# A nanobody against a polymerase beta nucleotidyltransferase domain

The target was a polymerase beta nucleotidyltransferase domain-containing protein from the Patescibacteria group: MLNKNIIGQINKIVFRFLDPKRDKVFIFGSRASDKAMKFSDIDIGIETKRKIRGSTIEEIKELFEESDIPYTVDVVDFSDVSDKFKKVAKQKVIYLN

The starting binder was a nanobody: EVQLVESGGGVVQPGGSLRLSCAASGSISGKYRMAWYRQAPGKQRELVALIFSDGDTYSADSVKGRFTISRVNAKDTVYLQMNSLRPEDTALYYCYMTDLESDDYPDYWGQGTLVTVSS

Predicted structure:
């Protein structure tokens, strides 16, 4: 379970690159479903009608790697995943915006 | 479209300094993010520094404290001040821009300017 300080840091990093009015960003996976182990990664999903270039995704990942967040943060563009993955992953999400 | 032209590269001794410039032209919207990337021979292109639309900046750990990205209020030129240069900073340096108000996050790249750090 993530505290408000970690969520705040995630929010600050992501929305330096993305537009909160046009891009939907959410936590999914074990951290969204209360099944997180102590060392679980943080999974960030991005869902938007815009095409997000690989440079933007890699820059977001770079800032997470160099942040003080004590977990590995993974970033997934949901416009670029299978419908099967999307259906499973979105069963429970925590939206950041 | 947007065109990016870098300048300021050259040959410099270890410990020296260079200032790179990137001039942007074309149809530039009100909000954009600019960056410097570099690519050494045989290596992948890597992020060096970012400047966000609000003026906040980021520098990669490998250059933190040595390189500074900046932008003039005219919004058409970005600089990379490179101090305490090391041989491992030798690379082709690329200016990058994306437009936050576009229907996508486009990748605009310059052609690059060569920086060589050698004794």
């Amino acid at each position: 379970m993530l505290n408000k300080n970690i969520i705040g840091q995630i929010n600050k990093i992501v929305f330096r690159f993305l537009d909160p009015k046009r891009d939907k960003v959410f936590i999914f996976g074990s951290r969204a479903s209360d099944k997180a182990m102590k060392f679980s990664d943080i999974d960030i999903g991005i869902e938007t009608k815009r095409k997000i270039r690989g440079s933007t995704i890699e820059e977001i990942k770079e800032l997470f790697e160099e942040s003080d967040i004590p977990y590995t943060v993974d970033v997934v563009d949901f416009s670029d995943v299978s419908d099967k993955f999307k259906k499973v992953a979105k069963q429970k999400v925590i939206y950041l915006n | 479209e947007v065109q990016l032209v870098e300048s300021g590269g050259g040959v410099v001794q270890p410990g020296g300094s260079l200032r790179l410039s990137c001039a942007a032209s074309g149809s530039i919207s009100g909000k954009y993010r600019m960056a410097w990337y570099r690519q050494a021979p045989g290596k992948q292109r890597e992020l060096v520094a970012l400047i966000f639309s609000d003026g906040d900046t980021y520098s990669a750990d490998s250059v933190k404290g040595r390189f500074t990205i900046s932008r003039v209020n005219a919004k058409d030129t970005v600089y990379l001040q490179m101090n305490s240069l090391r041989p491992e900073d030798t690379a082709l340096y690329y200016c990058y821009m994306t437009d936050l108000e576009s229907d996508d996050y486009p990748d605009y790249w310059g052609q690059g300017t060569l920086v060589t750090v050698s004794s």

The site combined helical target residues (Arg16, Phe17 and the stretch from Ser55 to Glu66) with loops around Arg22 and Arg50. The nanobody's CDR1, CDR2 and framework faced the helices, while CDR3 lay mostly along the loops. Numbering is sequential along each chain and follows no antibody scheme.

Every statement about binding here comes from a computed assessment of a modelled interface, and neither structures nor outcomes were measured. Each trial changed the running best and was compared with it.

## CDR2 and the acidic helix

Trial 1, Y58H, improved predicted binding. In CDR2, Tyr58 had hydrogen-bonded to target Glu62 and Glu66. The smaller histidine let go of Glu62 but kept the Glu66 bond and the packing against target Leu63. CDR3 contacts also shifted, so the gain may not have been purely local. His58 was carried forward.

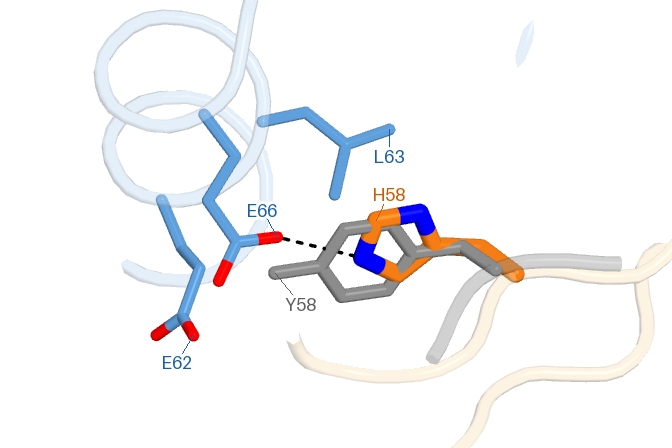
Y58H beside target Glu62, Leu63 and Glu66, with the old side chain gray, the new one orange and target residues blue. Each close-up shows one of several predicted models, with close polar atoms joined by dashes; the text counts only contacts that most of the models share.

Trial 2, H58I, brought a large predicted loss, and the complex could not be modelled reliably. Unlike histidine and tyrosine, isoleucine has no side-chain donor for target Glu66, a plausible reason for the loss.

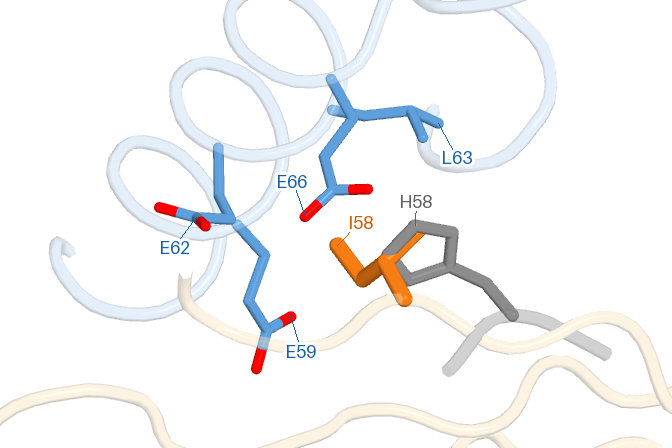
H58I with target Glu59, Glu62, Leu63 and Glu66.

## Around target Phe17 and the neighboring loops

Trial 3, R33N+F52Q+T98Y+D104E, was computed to be strongly unfavorable and gave no dependable structure. In CDR1, Arg33 had packed on target Phe17, hydrogen-bonded to Thr56 and formed a salt bridge with Glu59. Binder Phe52 had covered target Arg16 and Phe17. Losing the charge and the ring may both have mattered, but no change was isolated.

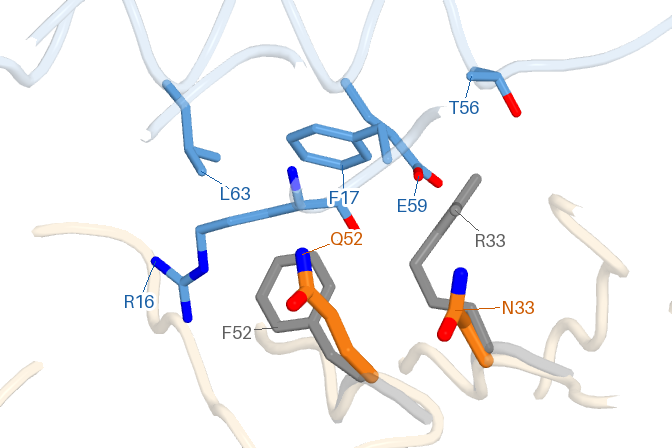
F52Q and R33N, overlaid on the earlier pose, with target Arg16, Phe17, Thr56, Glu59 and Leu63.

In trial 4, R33Q+H58Y+Y105F+D107S greatly underperformed in silico, leaving the binding mode uncertain. Besides losing Arg33's charge, the binder lost the Tyr105 hydroxyl, a hydrogen-bonding group near target Asp23, and the Asp107 carboxylate at target Ser55. Any of these could have contributed.

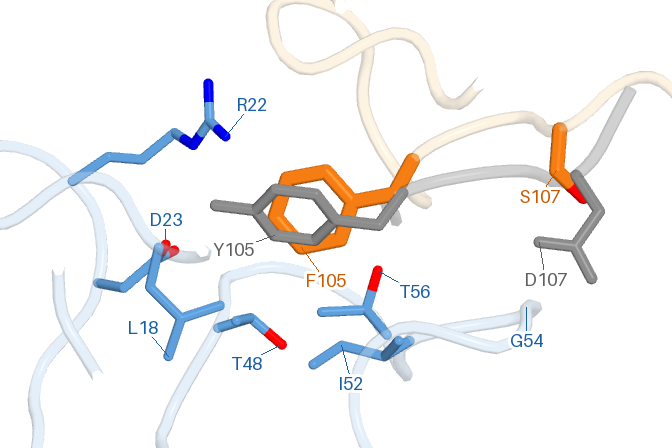
Y105F and D107S, overlaid on the earlier pose, with target Leu18, Arg22, Asp23, Ile52 and Gly54.

Trial 5, R33S+F52H+D56T+Y96L, sharply reduced predicted binding, again without a trustworthy model. Serine is too short and neutral to replace Arg33's bridge to target Glu59, and threonine cannot replace binder Asp56's bridge to target Arg16. Their separate costs remained unknown.

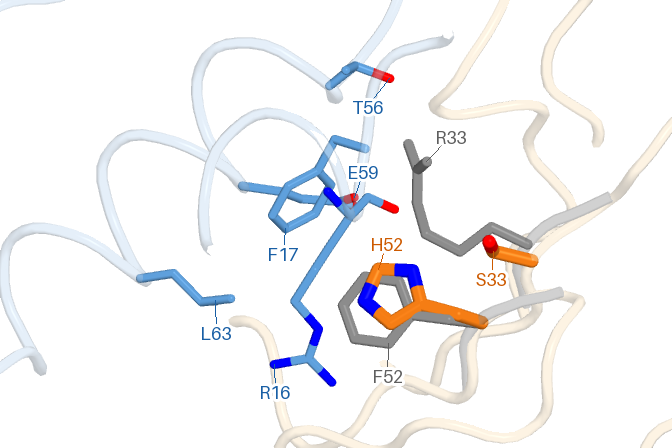
F52H and R33S, overlaid on the earlier pose, with target Arg16, Phe17, Thr56 and Glu59.

Trial 6 combined D56Y+Y96L+D104E for a predicted gain. Tyr56 packed against target Arg16, while binder Asp54 took over the salt bridge. Leu96 only grazed target Ser55, where tyrosine had packed. Glu104 kept the bridge to target Arg53 but lost the one to Arg50. No single change could be credited, and all three entered the running best.

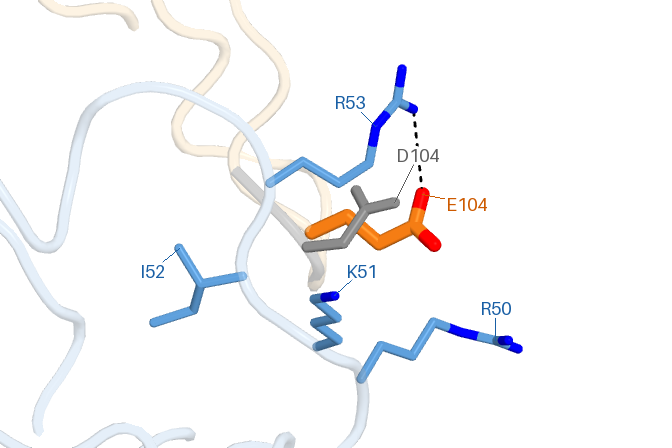
D104E with target Arg50, Lys51, Ile52 and Arg53.

With L50P+Y56E+L100V+P106I, trial 7 showed a predicted loss. Binder Leu50 had packed on target Phe17 and Glu59, and Tyr56 on Arg16, but neither replacement held a lasting contact, nor did Ile106. Val100 preserved a backbone bond to target Arg22. The thinner CDR2 packing was a likely cause.

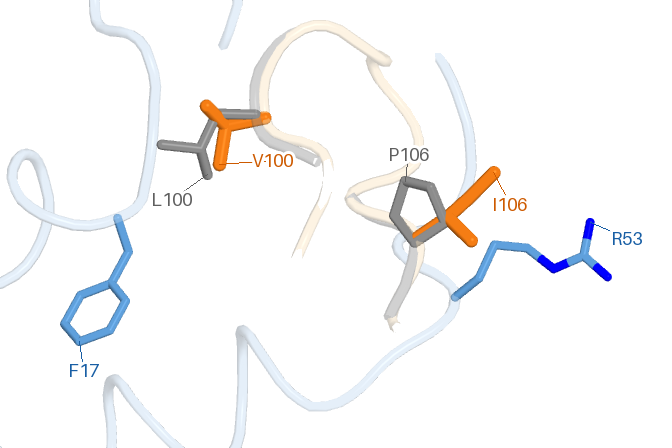
L100V and P106I with target Phe17 and Arg53.

## CDR3 from target Arg22 to Ser55

Trial 8, E101D, left predicted binding essentially unchanged. Glu101 had hardly reached target Arg22. Asp101 bonded to it through the backbone, while binder Asp103 traded its Arg22 salt bridge for packing. These shifts may have cancelled, and Glu101 stayed.

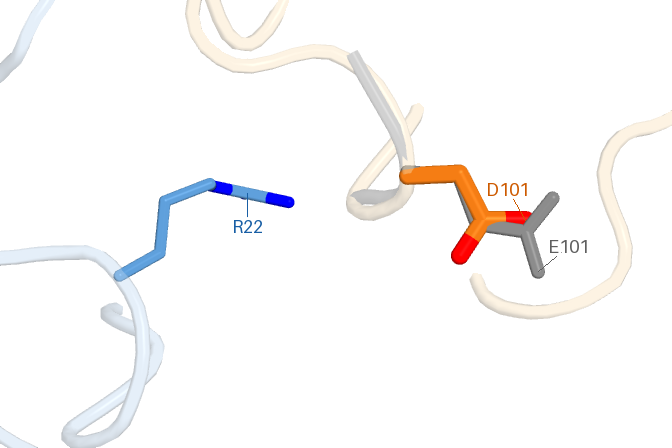
E101D with target Arg22.

Y105R, in trial 9, was computed to be about neutral. Tyr105 had packed on target Leu18, Asp23 and Ile52 and hydrogen-bonded to Arg22, Asp23 and the Asp19 backbone. Arginine kept Leu18, bonded to the Phe17 backbone and formed a salt bridge with Asp23, perhaps offsetting its like charge near Arg22. Tyrosine was retained.

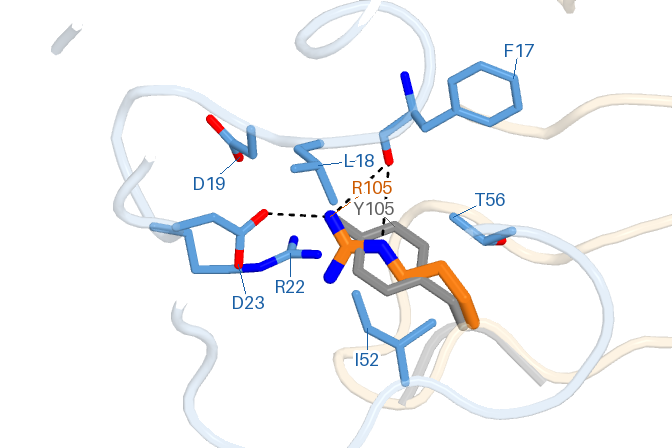
Y105R with target Phe17, Leu18, Asp19, Arg22, Asp23 and Ile52.

Trial 10, D107L, reduced predicted binding. Asp107 had packed on target Gly54 and hydrogen-bonded to both the backbone and side chain of Ser55. A carboxylate suits such exposed donors at the start of a helix. Leucine cannot accept those bonds and rested against target Arg53 instead.

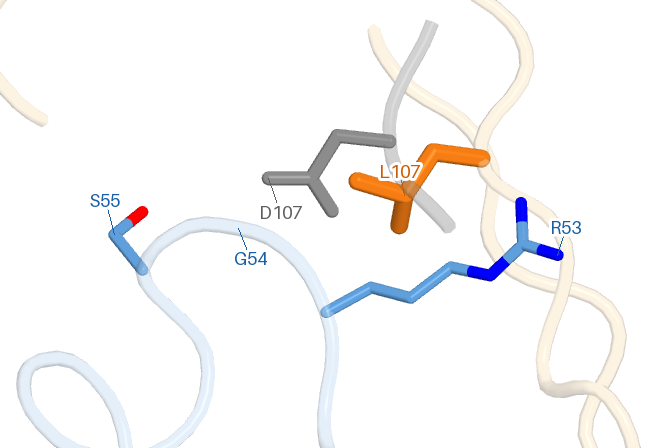
D107L with target Arg53, Gly54 and Ser55.

D107T in trial 11 produced a large predicted loss. Threonine hydrogen-bonded to target Arg53 but also abandoned Ser55, suggesting that polarity alone was insufficient. As with leucine, binder Asp61 lost its hold on target Glu66. The contacts did not clearly explain why threonine fared worse.

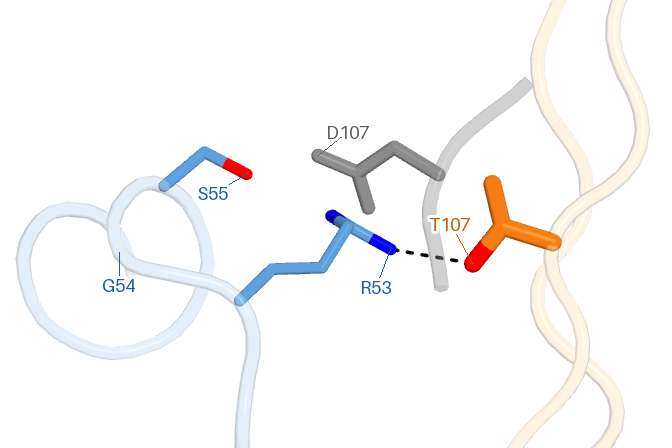
D107T with target Arg53, Gly54 and Ser55.

## The CDR2 edge and the CDR3 loop

Trial 12, Y56W, made no appreciable difference to predicted binding. Tryptophan kept tyrosine's packing on target Arg16 and also reached Leu63, but the extra surface apparently earned little. The running best kept Tyr56.

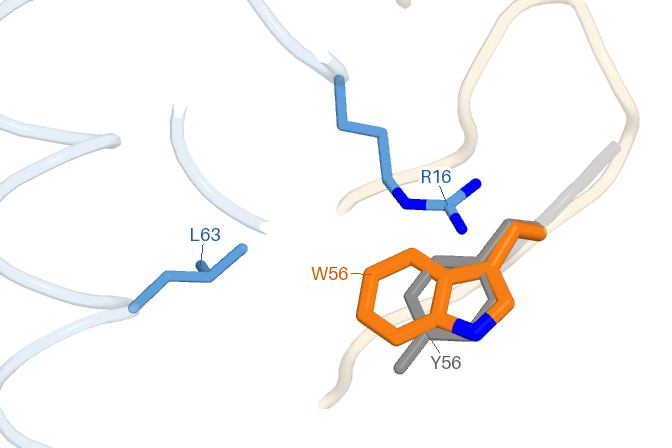
Y56W with target Arg16 and Leu63.

In trial 13, Y56D+L100M+D103S+E104D outperformed the running best in silico. Asp56 regained the salt bridge to target Arg16. Flexible Met100 added packing on target Phe17 while keeping the backbone bond to Arg22. Ser103 packed on Arg22 in place of a salt bridge, and Asp104 bridged to target Arg50 rather than Arg53. The added cover on Phe17 may have helped, though it was never tested alone. All four changes were kept.

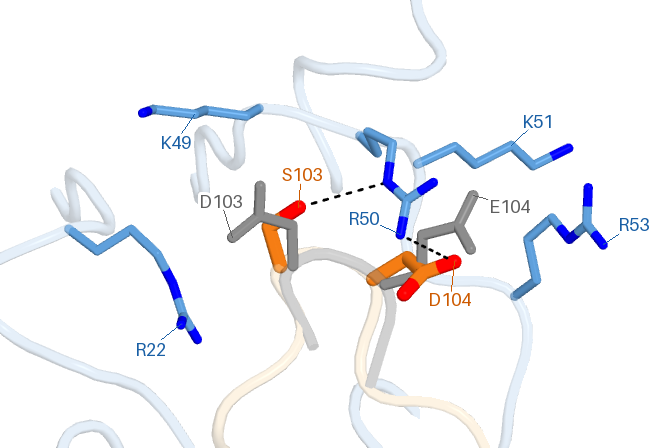
E104D and D103S with target Arg22, Arg50 and Arg53.

## Across CDR3 and the central contacts

Trial 14, S102P+Y105L+D107S, greatly reduced predicted binding. Leu105 packed on target Ile52 and Thr56 but made none of tyrosine's hydrogen bonds, and Ser107 only brushed Ser55. Pro102, like serine before it, scarcely met target Arg22. Weakening both ends of this polar network probably contributed.

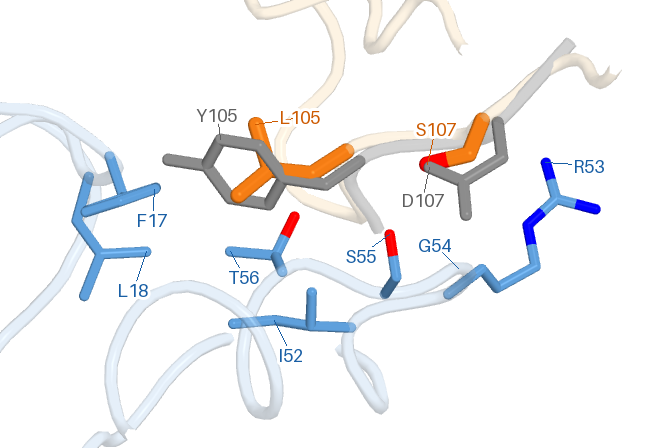
Y105L and D107S with target Leu18, Ile52, Gly54, Ser55 and Thr56.

R33S+D104G+D107L, trial 15, was computed to be highly unfavorable, and the binder could not be placed with confidence. It removed the charged partners of target Glu59, Arg50 and Ser55 together. Only D107L had been tried alone, and its loss had been smaller.

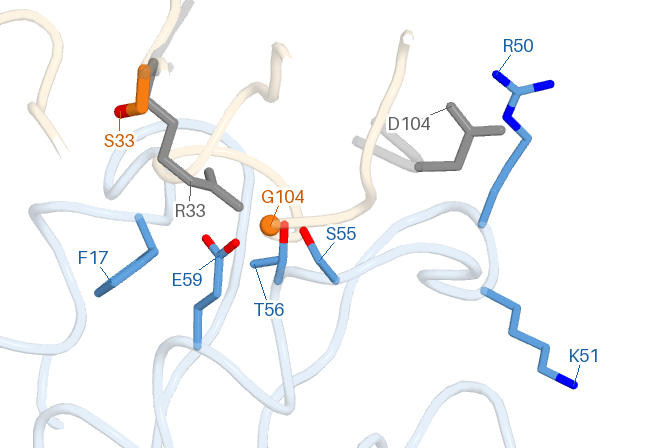
D104G and R33S, overlaid on the earlier pose, with target Phe17, Arg50, Thr56 and Glu59.

Trial 16, R33T+F52I+S103K+Y105V, suffered a steep predicted loss and yielded no reliable complex. Smaller branched residues replaced Arg33, Phe52 and Tyr105, each of which had reached several target residues. Lys103 also put a positive charge where serine had touched target Arg22, which may have added repulsion.

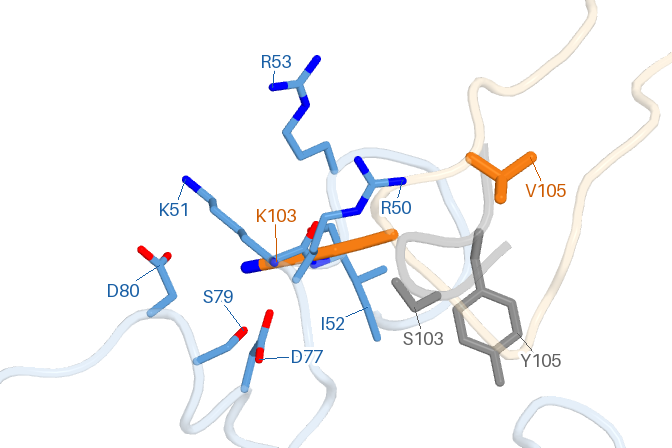
Y105V and S103K, overlaid on the earlier pose, with target Arg50, Lys51, Ile52 and Arg53.

For trial 17, F52V+D56Y+Y105E, predicted binding fell markedly. Val52 kept target Arg16 but lost Phe17 and Leu63. Glu105 bonded to target Arg50 and Thr56, leaving the pocket by Asp23, whose charge would repel it. Since Tyr56 had been tolerated earlier, the other two changes were the likelier causes.

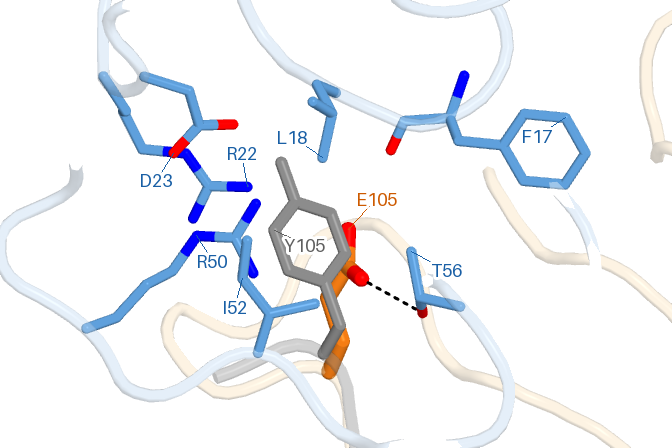
Y105E with target Leu18, Arg22, Asp23, Arg50, Ile52 and Thr56.

## What the target wants

The best design overall came from trial 13: EVQLVESGGGVVQPGGSLRLSCAASGSISGKYRMAWYRQAPGKQRELVALIFSDGDTHSADSVKGRFTISRVNAKDTVYLQMNSLRPEDTALYYCLMTDMESSDYPDYWGQGTLVTVSS

It carried Y58H+Y96L+L100M+D103S, positions 56 and 104 having returned to aspartate. Its modelled interface was confident, and its predicted binding was far better than at the start.

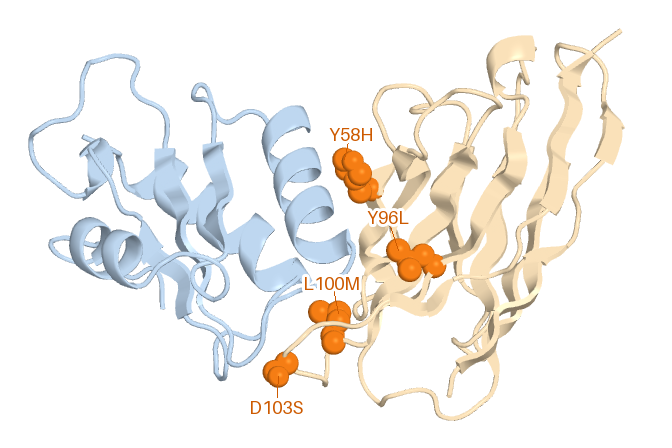
The final complex, with the target pale blue, the binder pale orange and side chains that differ from the start as orange spheres.

The predictions favor a binder that surrounds target Phe17 with nonpolar surface, here from Leu50, Phe52 and Met100, and pairs target Glu59 with a long cation at position 33. Every variant lacking Arg33 or Phe52 fared badly, though always alongside other changes.

Single changes gave firmer evidence. The predictions favor histidine at binder position 58 as a donor for target Glu66, aspartate at 107 for target Ser55, and a large donor at 105, tyrosine or arginine, for target Asp23. Position 104 suited either acid beside the target's arginines, and position 56 accepted aspartate or a large aromatic against target Arg16.

The models argue against isoleucine at 58, leucine or threonine at 107 and, less directly, small nonpolar or acidic side chains at 105. Above all, they disfavor removing several of these central contacts at once.